Editing an antibody Fv against 50S ribosomal protein L7

The target is bacterial 50S ribosomal protein L7: MSEVDNQKLLALLGLARRAGKLALGFSAVEQLVRKPGRTMVIAASDMGAAQKSKVQRFENLAGLVDDALTGRQMAAAFGREKLVIAGVNDPGFVKGIKKLLDAPSGGA

The starting Fv, with heavy (HC) and light (LC) chains each numbered sequentially: VH: EVQLQESGAELMKPGASVKISCKATGYRFNVWPMEWIKQRPGHSLEWIGEILAVNGKAYYNEKVKGKVTFTADASSNTAYMQLSSLTSEDSAVYYCARGLGEDGYWGQGTTLTVSS VL: DIELTQSPATLSVTPGDSVSLSCRASQSVGTKLHWYQQKSHESPRLLIKYASTRMSGIPSRFSGSGSGTDFTLSINSVETEDFGVYFCQQDKNDRYTFGGGTKLDIK

Structure prediction before any mutation:
Amino acid sequence: MSEVDNQKLLALLGLARRAGKLALGFSAVEQLVRKPGRTMVIAASDMGAAQKSKVQRFENLAGLVDDALTGRQMAAAFGREKLVIAGVNDPGFVKGIKKLLDAPSGGA
Amino acid sequence: EVQLQESGAELMKPGASVKISCKATGYRFNVWPMEWIKQRPGHSLEWIGEILAVNGKAYYNEKVKGKVTFTADASSNTAYMQLSSLTSEDSAVYYCARGLGEDGYWGQGTTLTVSS
Amino acid sequence: DIELTQSPATLSVTPGDSVSLSCRASQSVGTKLHWYQQKSHESPRLLIKYASTRMSGIPSRFSGSGSGTDFTLSINSVETEDFGVYFCQQDKNDRYTFGGGTKLDIK
């Protein structure tokens, strides 16, 4: 993803957080994944092997993005010292993320 | 544009195994699950399950547990469904799809005929 | 699993007729009910999502209504290109199911 696309993704996640729809950190994301409905997971591209193994155990996801944002970018965006994972299951925000990721790079 | 291209028709004998492929273009293959759907002649559509290529995680309909195995190759943007121990009940058209109920992108279907 | 029952199984009509196809769910699916058209030897085509939202490129003669357990697909003034089989599908939970289909035939 380009830097502009990463900023758009962070903006959507920021809107989701302000709406009370964004899970931050492994504990919150694990709880969200257990609920009915499919969770969209954003995992830091520089996540360590142990953390990757935890993410690989998630089932029934709406999607998984692991190559768009670094842990530093996520942590800075949400006022955390460390943040490697976020999740959302709200259909509107999941649709918005899908639309962003499906957009053609550089236009037609 | 999203396109899903499935492998060609298969004629198989009972007891054999077959692997059907679905090559995806026009979207980020690794991010979104690939769905598999079975349609026997004169019957409705049956969801078989899905695979998420980025972590290799498959989720199967309980009715097909032990019959199918999903794999994916991120380097070729291709999902695979293997059916084992074939019987005449496995004769069907098999579709790959993305976004059931939302996007509506479907492969052209792969016809599998299992005949002695 | 949420069972979807479609009726009638077959409708025989003349082009120009208006028709309604029924889909009934065994438990509430809210508005998470979608309609597909399948023509002979083709893959299914998504017509209506979330009970009533037409997909881009779908003619306005197609409309969907309903919520909960009872859903209707309406085709106003059937055209010859509309003949085929129509399926409903639910995604209320993570175990998608389809109805048995309604075949729309030329009389």
């Amino acid at each position: 993803m380009s830097e502009v696309d990463n900023q758009k993704l962070l903006a959507l996640l920021g809107l989701a957080r302000r709406a009370g729809k964004l899970a931050l950190g492994f504990s919150a994301v694990e709880q969200l994944v257990r609920k009915p409905g499919r969770t969209m997971v954003i995992a830091a591209s520089d996540m360590g092997a142990a953390q990757k193994s935890k993410v690989q155990r998630f089932e029934n996801l709406a999607g998984l993005v692991d190559d768009a944002l670094t842990g530093r970018q996520m942590a800075a965006a949400f006022g955390r010292e460390k943040l490697v994972i976020a999740g959302v299951n709200d259909p509107g925000f999941v649709k918005g993320i899908k639309k962003l990721l499906d957009a053609p790079s550089g236009g037609a | 544009e999203v396109q899903l291209q499935e492998s060609g028709a298969e004629l198989m004998k009972p007891g054999a195994s077959v692997k059907i492929s679905c090559k995806a273009t026009g979207y980020r293959f690794n991010v979104w699950p690939m769905e598999w759907i079975k349609q026997r002649p004169g019957h409705s559509l049956e969801w078989i399950g899905e695979i998420l290529a980025v972590n290799g995680k498959a989720y199967y309909n309980e009715k097909v547990k032990g019959k199918v195995t999903f794999t994916a190759d991120a380097s070729s943007n291709t999902a695979y469904m293997q059916l084992s121990s074939l019987t005449s009940e496995d004769s069907a058209v098999y579709y790959c799809a993305r976004g059931l109920g939302e996007d509506g992108y479907w492969g052209q279907g792969t016809t599998l005929t299992v005949s002695s | 699993d949420i069972e979807l029952t479609q009726s009638p199984a077959t409708l025989s009509v003349t082009p120009g007729d208006s028709v309604s196809l029924s889909c009934r769910a065994s438990q509430s699916v809210g508005t998470k009910l979608h309609w597909y058209q399948q023509k002979s030897h083709e893959s299914p085509r998504l017509l209506i999502k979330y009970a009533s939202t037409r997909m881009s490129g779908i003619p306005s003669r197609f409309s969907g209504s309903g919520s909960g357990t009872d859903f209707t697909l309406s085709i106003n003034s059937v055209e010859t290109e509309d003949f085929g089989v129509y399926f409903c599908q639910q995604d209320k939970n993570d175990r998608y199911t389809f109805g048995g289909g309604t075949k729309l035939d030329i009389k």

All structures and outcomes here are computed predictions, and none has been tested by experiment.

Step 1. Q: HC Asn30, in CDR-H1, only grazes target Leu64. Is HC Asn30 to Leu a gain-of-affinity swap? A: Yes, predicted affinity improves, and this becomes the running best. The leucine makes no lasting target contact, so direct packing does not explain the gain. Elsewhere, HC Glu102 meets target Lys95, while HC Glu35 loses its salt bridge to target Arg38.

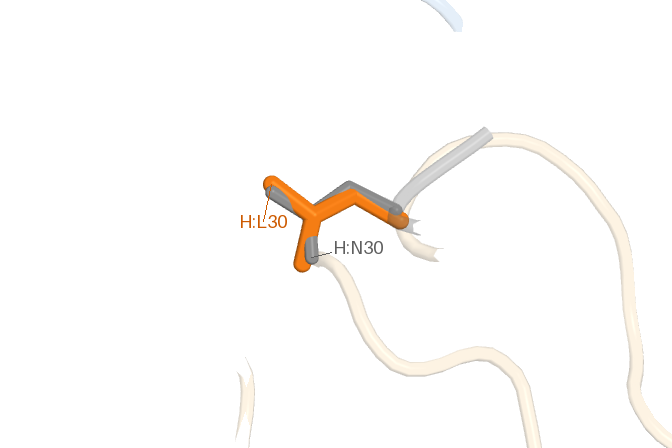
HC Asn30 to Leu, with the old side chain gray and the new one orange; target residues, blue in close-ups, are too distant to appear here. Throughout, dashed lines are the polar contacts of just the one model drawn; the text goes by what most predictions agree on, which may be fewer bonds.

Step 2. Q: HC Glu102, in CDR-H3, rests against target Lys95. How does HC Glu102 to Tyr fare against the running best? A: It is predicted to fare far worse, with no reliable binding pose. An acid probably suits this lysine-bearing helix better than a bulky neutral ring.

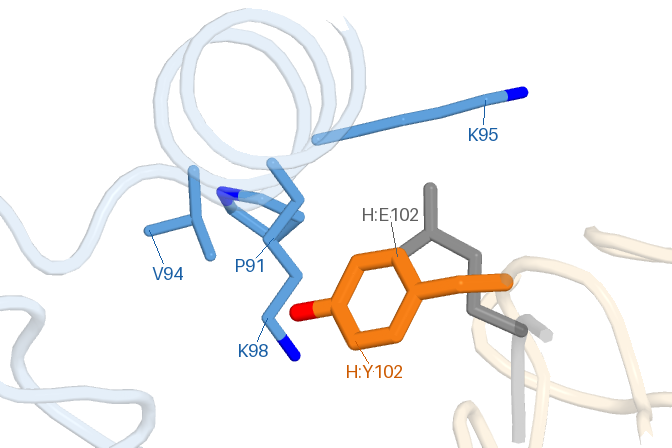
HC Glu102 to Tyr, with target Pro91, Val94, Lys95 and Lys98.

Step 3. Q: HC Arg28, in CDR-H1, forms a salt bridge with target Asp67 and touches target Leu101. Does HC Arg28 to Lys gain or lose affinity? A: It loses a great deal of predicted affinity, and its placement becomes uncertain. Lysine keeps the charge, so arginine's reach and broad guanidinium group seem to matter.

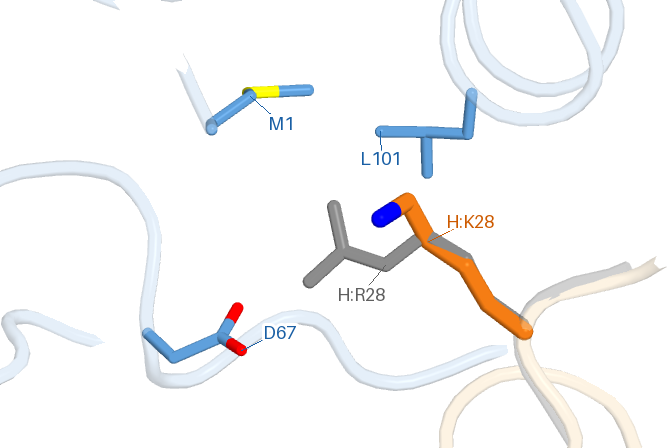
HC Arg28 to Lys, with target Met1, Asp67 and Leu101.

Step 4. Q: HC Arg98, in CDR-H3, pairs with target Asp102 and lies against the like-charged target Lys98. Will HC Arg98 to Lys let the binder engage more strongly? A: No, it is expected to engage far less strongly. No dependable pose emerges, perhaps because lysine cannot reproduce arginine's hydrogen-bonding geometry with the acid.

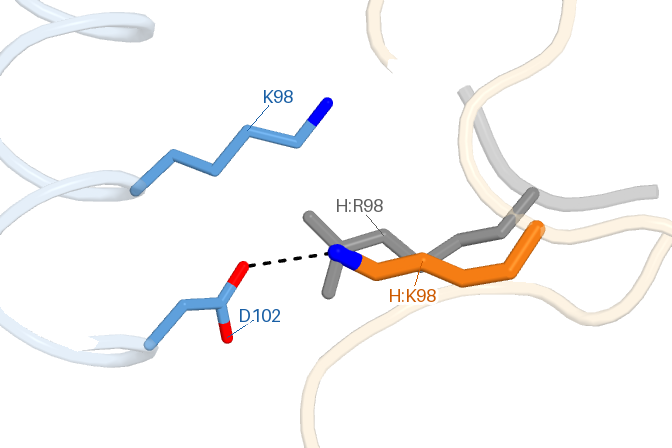
HC Arg98 to Lys, with target Lys98 and Asp102.

Step 5. Q: LC Lys32, in CDR-L1, just brushes target Pro91. True or false: LC Lys32 to Asn would favor binding. A: False; it is predicted to disfavor binding heavily, leaving the complex poorly defined. The swap removes a positive charge, but so faint a contact does not explain the loss.

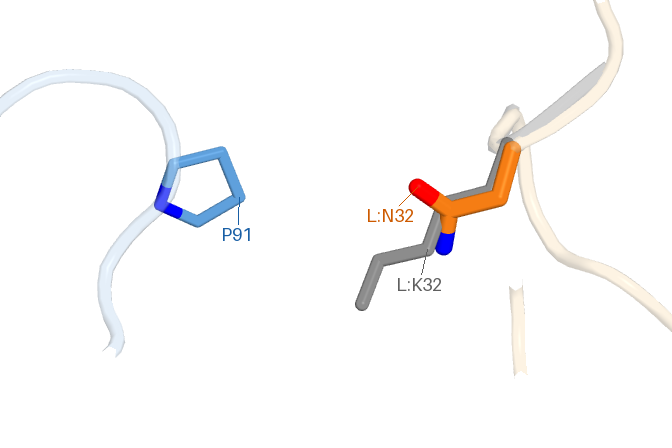
LC Lys32 to Asn, laid onto the earlier design's pose, with target Pro91.

Step 6. Q: HC Asp103, in CDR-H3, lies against target Lys98 in a salt bridge. Can HC Asp103 to Thr out-bind the running best? A: Yes, by a wide predicted margin, and the swap is kept. The threonine only skims target Asp102, but the binder repositions. The backbone hydrogen bond to target Leu64 passes from HC Val31 to HC Leu30, HC Arg28 settles against target Met1 and Asp67, and HC Trp32 leaves target Met40 and Ala62. Giving up the salt bridge may free the binder to sit better.

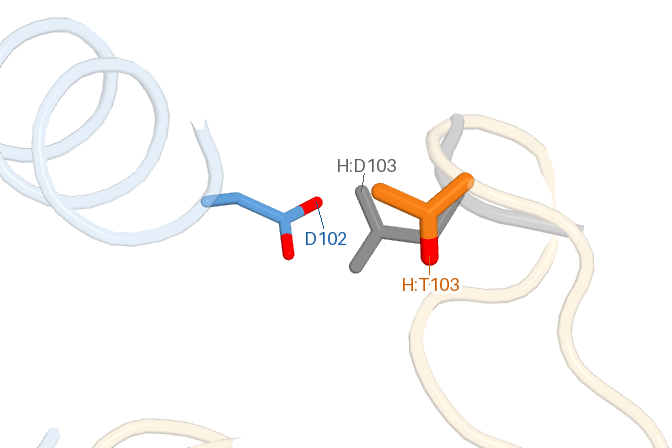
HC Asp103 to Thr, with the old binder laid onto the new pose beside target Asp102.

Step 7. Q: HC Asn55, in CDR-H2, touches target Gln56 and hydrogen-bonds to the backbone of target Phe58. Is HC Asn55 to Phe a gain-of-affinity swap? A: No, predicted affinity drops sharply, and the binder cannot be placed reliably. The phenyl ring cannot supply that hydrogen bond and may crowd the site.

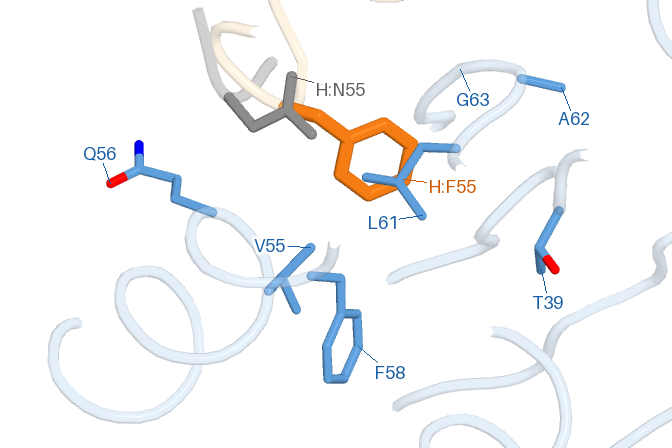
HC Asn55 to Phe, laid onto the earlier design's pose, with target residues including Gln56, Phe58 and Leu61.

Step 8. Q: LC Tyr50, in CDR-L2, leans on target Lys95. How does LC Tyr50 to Arg fare? A: It fares worse in the prediction. The arginine holds no consistent contact, probably because a ring that supported the lysine gives way to a charge that repels it.

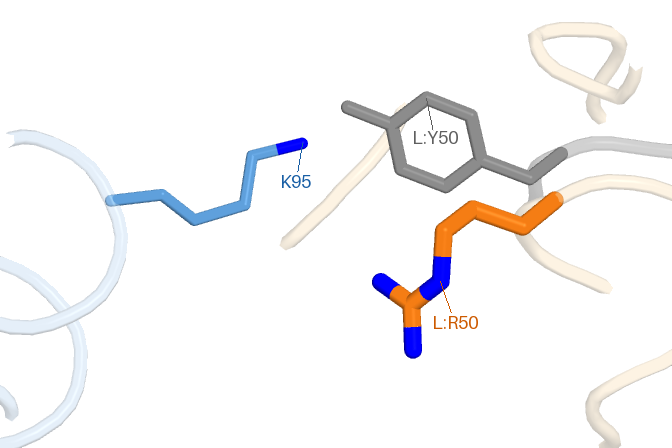
LC Tyr50 to Arg, with target Lys95.

Step 9. Q: HC Leu30 now nestles against target Leu64, and their backbones share a hydrogen bond. Does the reversal, HC Leu30 to Asn, gain or lose affinity? A: It loses much of its computed affinity and has no trustworthy pose. A polar amide is likely a poor partner for the target's leucine.

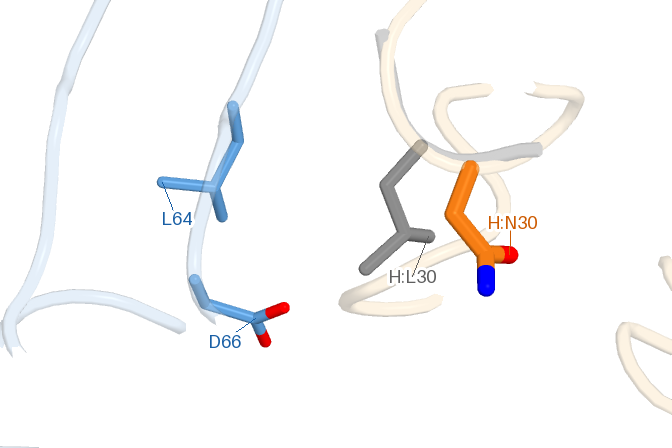
HC Leu30 to Asn, with target Leu64 and Asp66.

Step 10. Q: HC Asn55 sits against target Gln56 and bonds to the target Phe58 backbone. Will HC Asn55 to His let the binder engage more strongly? A: No, modelled binding is far weaker, with the pose in doubt. Histidine can form hydrogen bonds, so the small amide's size and geometry probably count too.

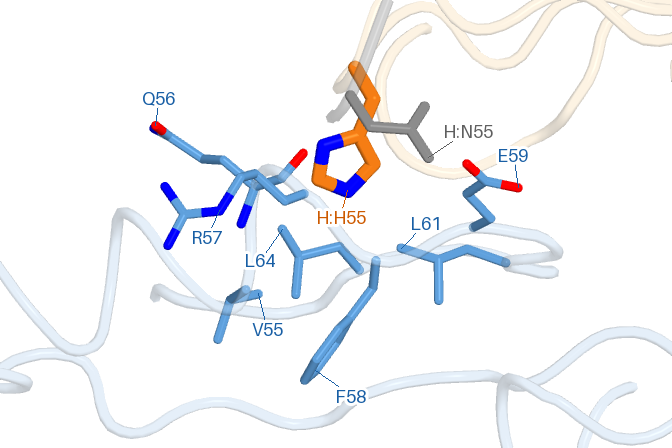
HC Asn55 to His, with target residues including Gln56, Phe58 and Leu61.

Step 11. Q: HC Leu52, in CDR-H2, covers target Leu61, Ala62 and Gly63. True or false: HC Leu52 to Met would favor binding. A: False; predicted binding suffers greatly, and no clear docking arrangement remains. Both residues are hydrophobic, which suggests that leucine's compact, branched shape is what fits.

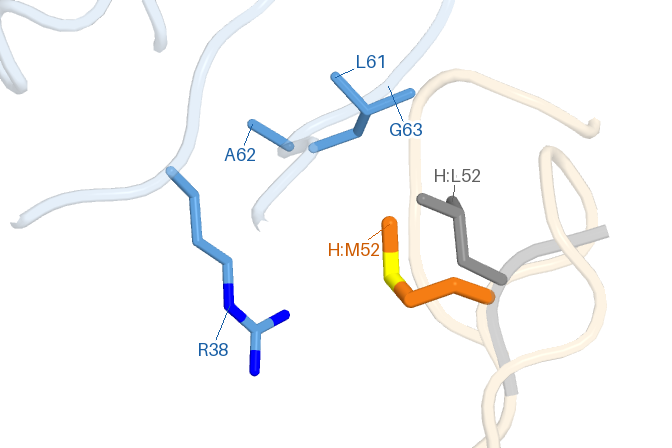
HC Leu52 to Met, with target Arg38, Leu61, Ala62 and Gly63.

Step 12. Q: LC Gly30, in CDR-L1, makes no regular contact with the target. Can LC Gly30 to Ser out-bind the running best? A: No, it is predicted to fall far short. The serine makes no regular contact either, while HC Leu100 meets target Lys98 and HC Val54 leaves target Gly63. These changes do not explain the loss, though the loop may need glycine's flexibility.

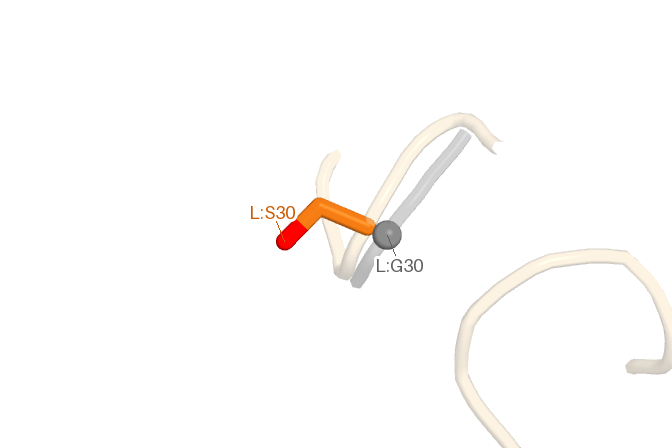
LC Gly30 to Ser, with no target residue near enough to draw.

Step 13. Q: In the pose adopted at step 6, HC Arg98 still pairs with target Asp102. Is HC Arg98 to Lys a gain-of-affinity swap in this setting? A: No, it greatly reduces predicted affinity. The salt bridge survives, but the binder moves, and the backbone bond to target Leu64 returns from HC Leu30 to HC Val31. As in step 4, arginine's geometry seems to matter beyond its charge.

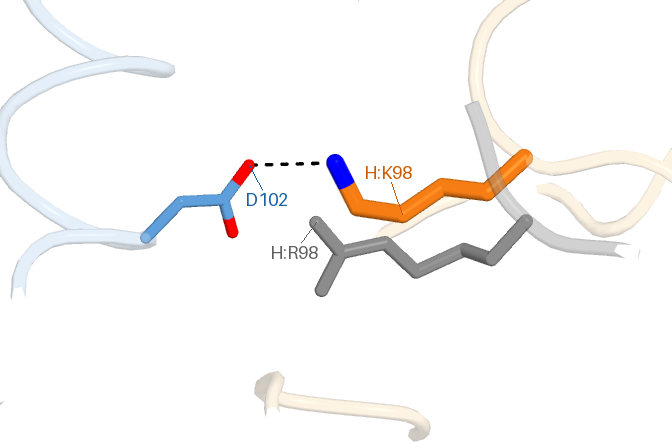
HC Arg98 to Lys, with target Asp102.

Step 14. Q: HC Arg28 touches target Met1 and Leu101 and forms a salt bridge with target Asp67. How does HC Arg28 to His fare? A: Far worse, according to the prediction, which finds no convincing pose. Shorter and mostly neutral, histidine probably cannot sustain the salt bridge.

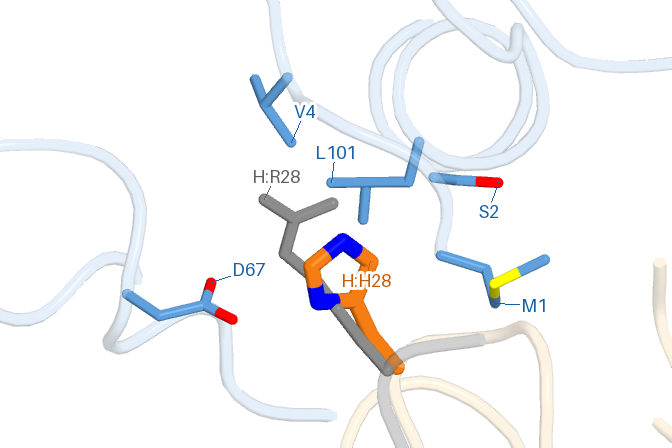
HC Arg28 to His, with target residues including Met1, Asp67 and Leu101.

Step 15. Q: HC Leu30 holds target Leu64 through packing and a backbone hydrogen bond. Does HC Leu30 to Gly gain or lose affinity? A: It loses predicted affinity, though less than with asparagine. The backbone bond stays but the packing goes, and HC Arg28 and HC Trp32 both leave target Leu101. New contacts elsewhere apparently cannot make up for the missing hydrophobic side chain.

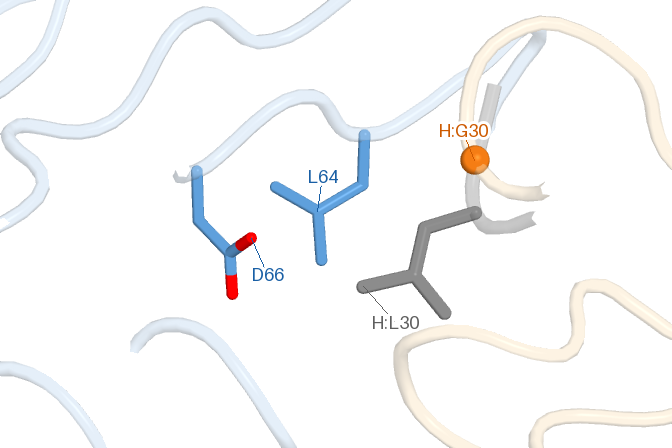
HC Leu30 to Gly, with target Leu64 and Asp66.

Step 16. Q: HC Leu52 lies across target Leu61, Ala62 and Gly63. Will HC Leu52 to Tyr let the binder engage more strongly? A: No, expected binding is much weaker, and the placement is unreliable. The ring is probably too bulky for a spot where methionine also fits poorly.

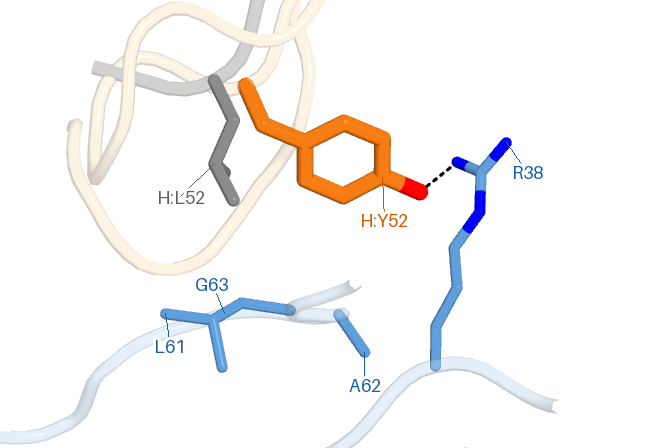
HC Leu52 to Tyr, with target Arg38, Leu61, Ala62 and Gly63.

Step 17. Q: HC Val54, in CDR-H2, contacts target Leu61, Gly63 and Leu64. True or false: HC Val54 to Ala would favor binding. A: True; predicted binding improves, and this becomes the running best. The alanine touches only target Leu64, while HC Asn55 gains target Leu61 and HC Leu52 leaves target Ala62. A smaller side chain may let the loop settle more comfortably.

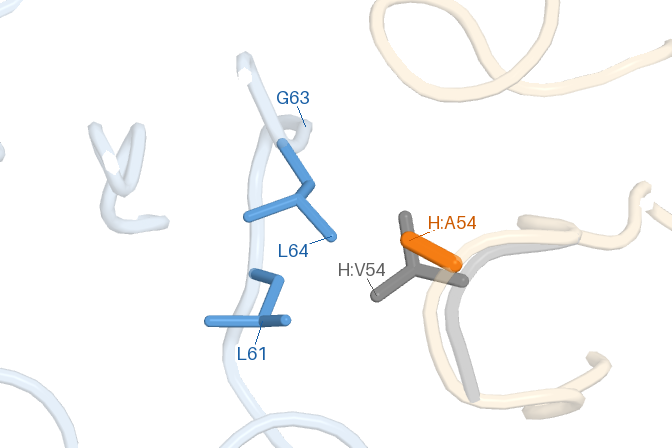
HC Val54 to Ala, with target Leu61, Gly63 and Leu64.

Step 18. Q: HC Arg28 rests on target Met1 and keeps its salt bridge to target Asp67. Can HC Arg28 to Tyr out-bind the running best? A: No, its computed binding falls far short. The binder shifts and the tyrosine lies against target Leu101, which seems a poor exchange for the charge pair.

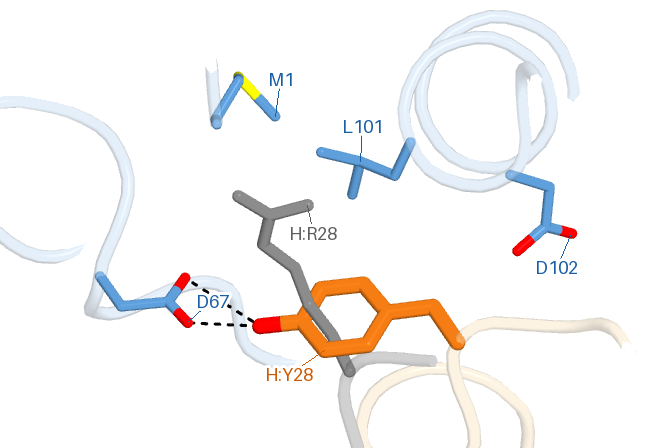
HC Arg28 to Tyr, with target Met1, Asp67, Leu101 and Asp102.

The overall best carries HC Asn30 to Leu, HC Val54 to Ala and HC Asp103 to Thr. It is predicted to bind far better than the starting Fv, with a confidently modelled interface.

Its sequence: VH: EVQLQESGAELMKPGASVKISCKATGYRFLVWPMEWIKQRPGHSLEWIGEILAANGKAYYNEKVKGKVTFTADASSNTAYMQLSSLTSEDSAVYYCARGLGETGYWGQGTTLTVSS VL: DIELTQSPATLSVTPGDSVSLSCRASQSVGTKLHWYQQKSHESPRLLIKYASTRMSGIPSRFSGSGSGTDFTLSINSVETEDFGVYFCQQDKNDRYTFGGGTKLDIK

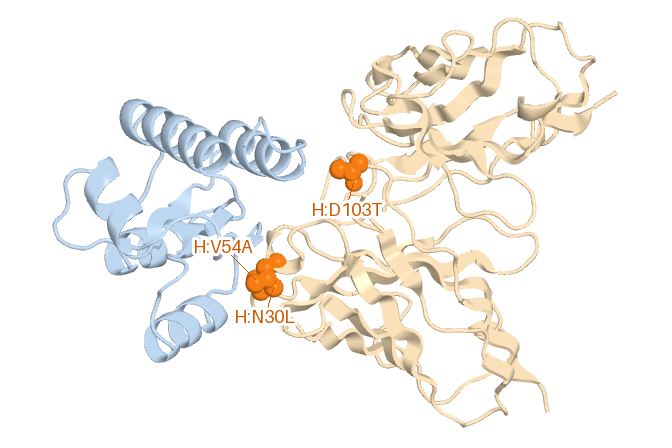
The whole final complex, with the target pale blue, the binder pale orange and the side chains that differ from the start as orange spheres.

So what does this target want? The predictions favor a heavy chain that fits closely along target Leu61 to Leu64. That means leucine at HC 30 for packing beside a backbone hydrogen bond, branched leucine at HC 52 and a small alanine at HC 54. Asparagine at HC 55 adds a hydrogen bond to the target Phe58 backbone.

Around that patch, they favor arginines at HC 28 and HC 98 for target Asp67 and Asp102, and glutamate at HC 102 and tyrosine at LC 50 near target Lys95. At HC 103, neutral threonine is preferred to aspartate. The final model also pairs HC Glu50 with target Arg38 and HC Lys57 with target Glu59, and sets HC Val31 and HC Trp32 against the target helix bearing Lys98 and Leu101, though no swap tests those binder positions.

The predictions argue against treating lysine as a stand-in for either arginine, putting rings at HC 28, 52, 55 or 102, and facing target Lys95 with a positive charge. They also favor keeping LC Gly30 and LC Lys32, where swaps are costly despite little or no target contact.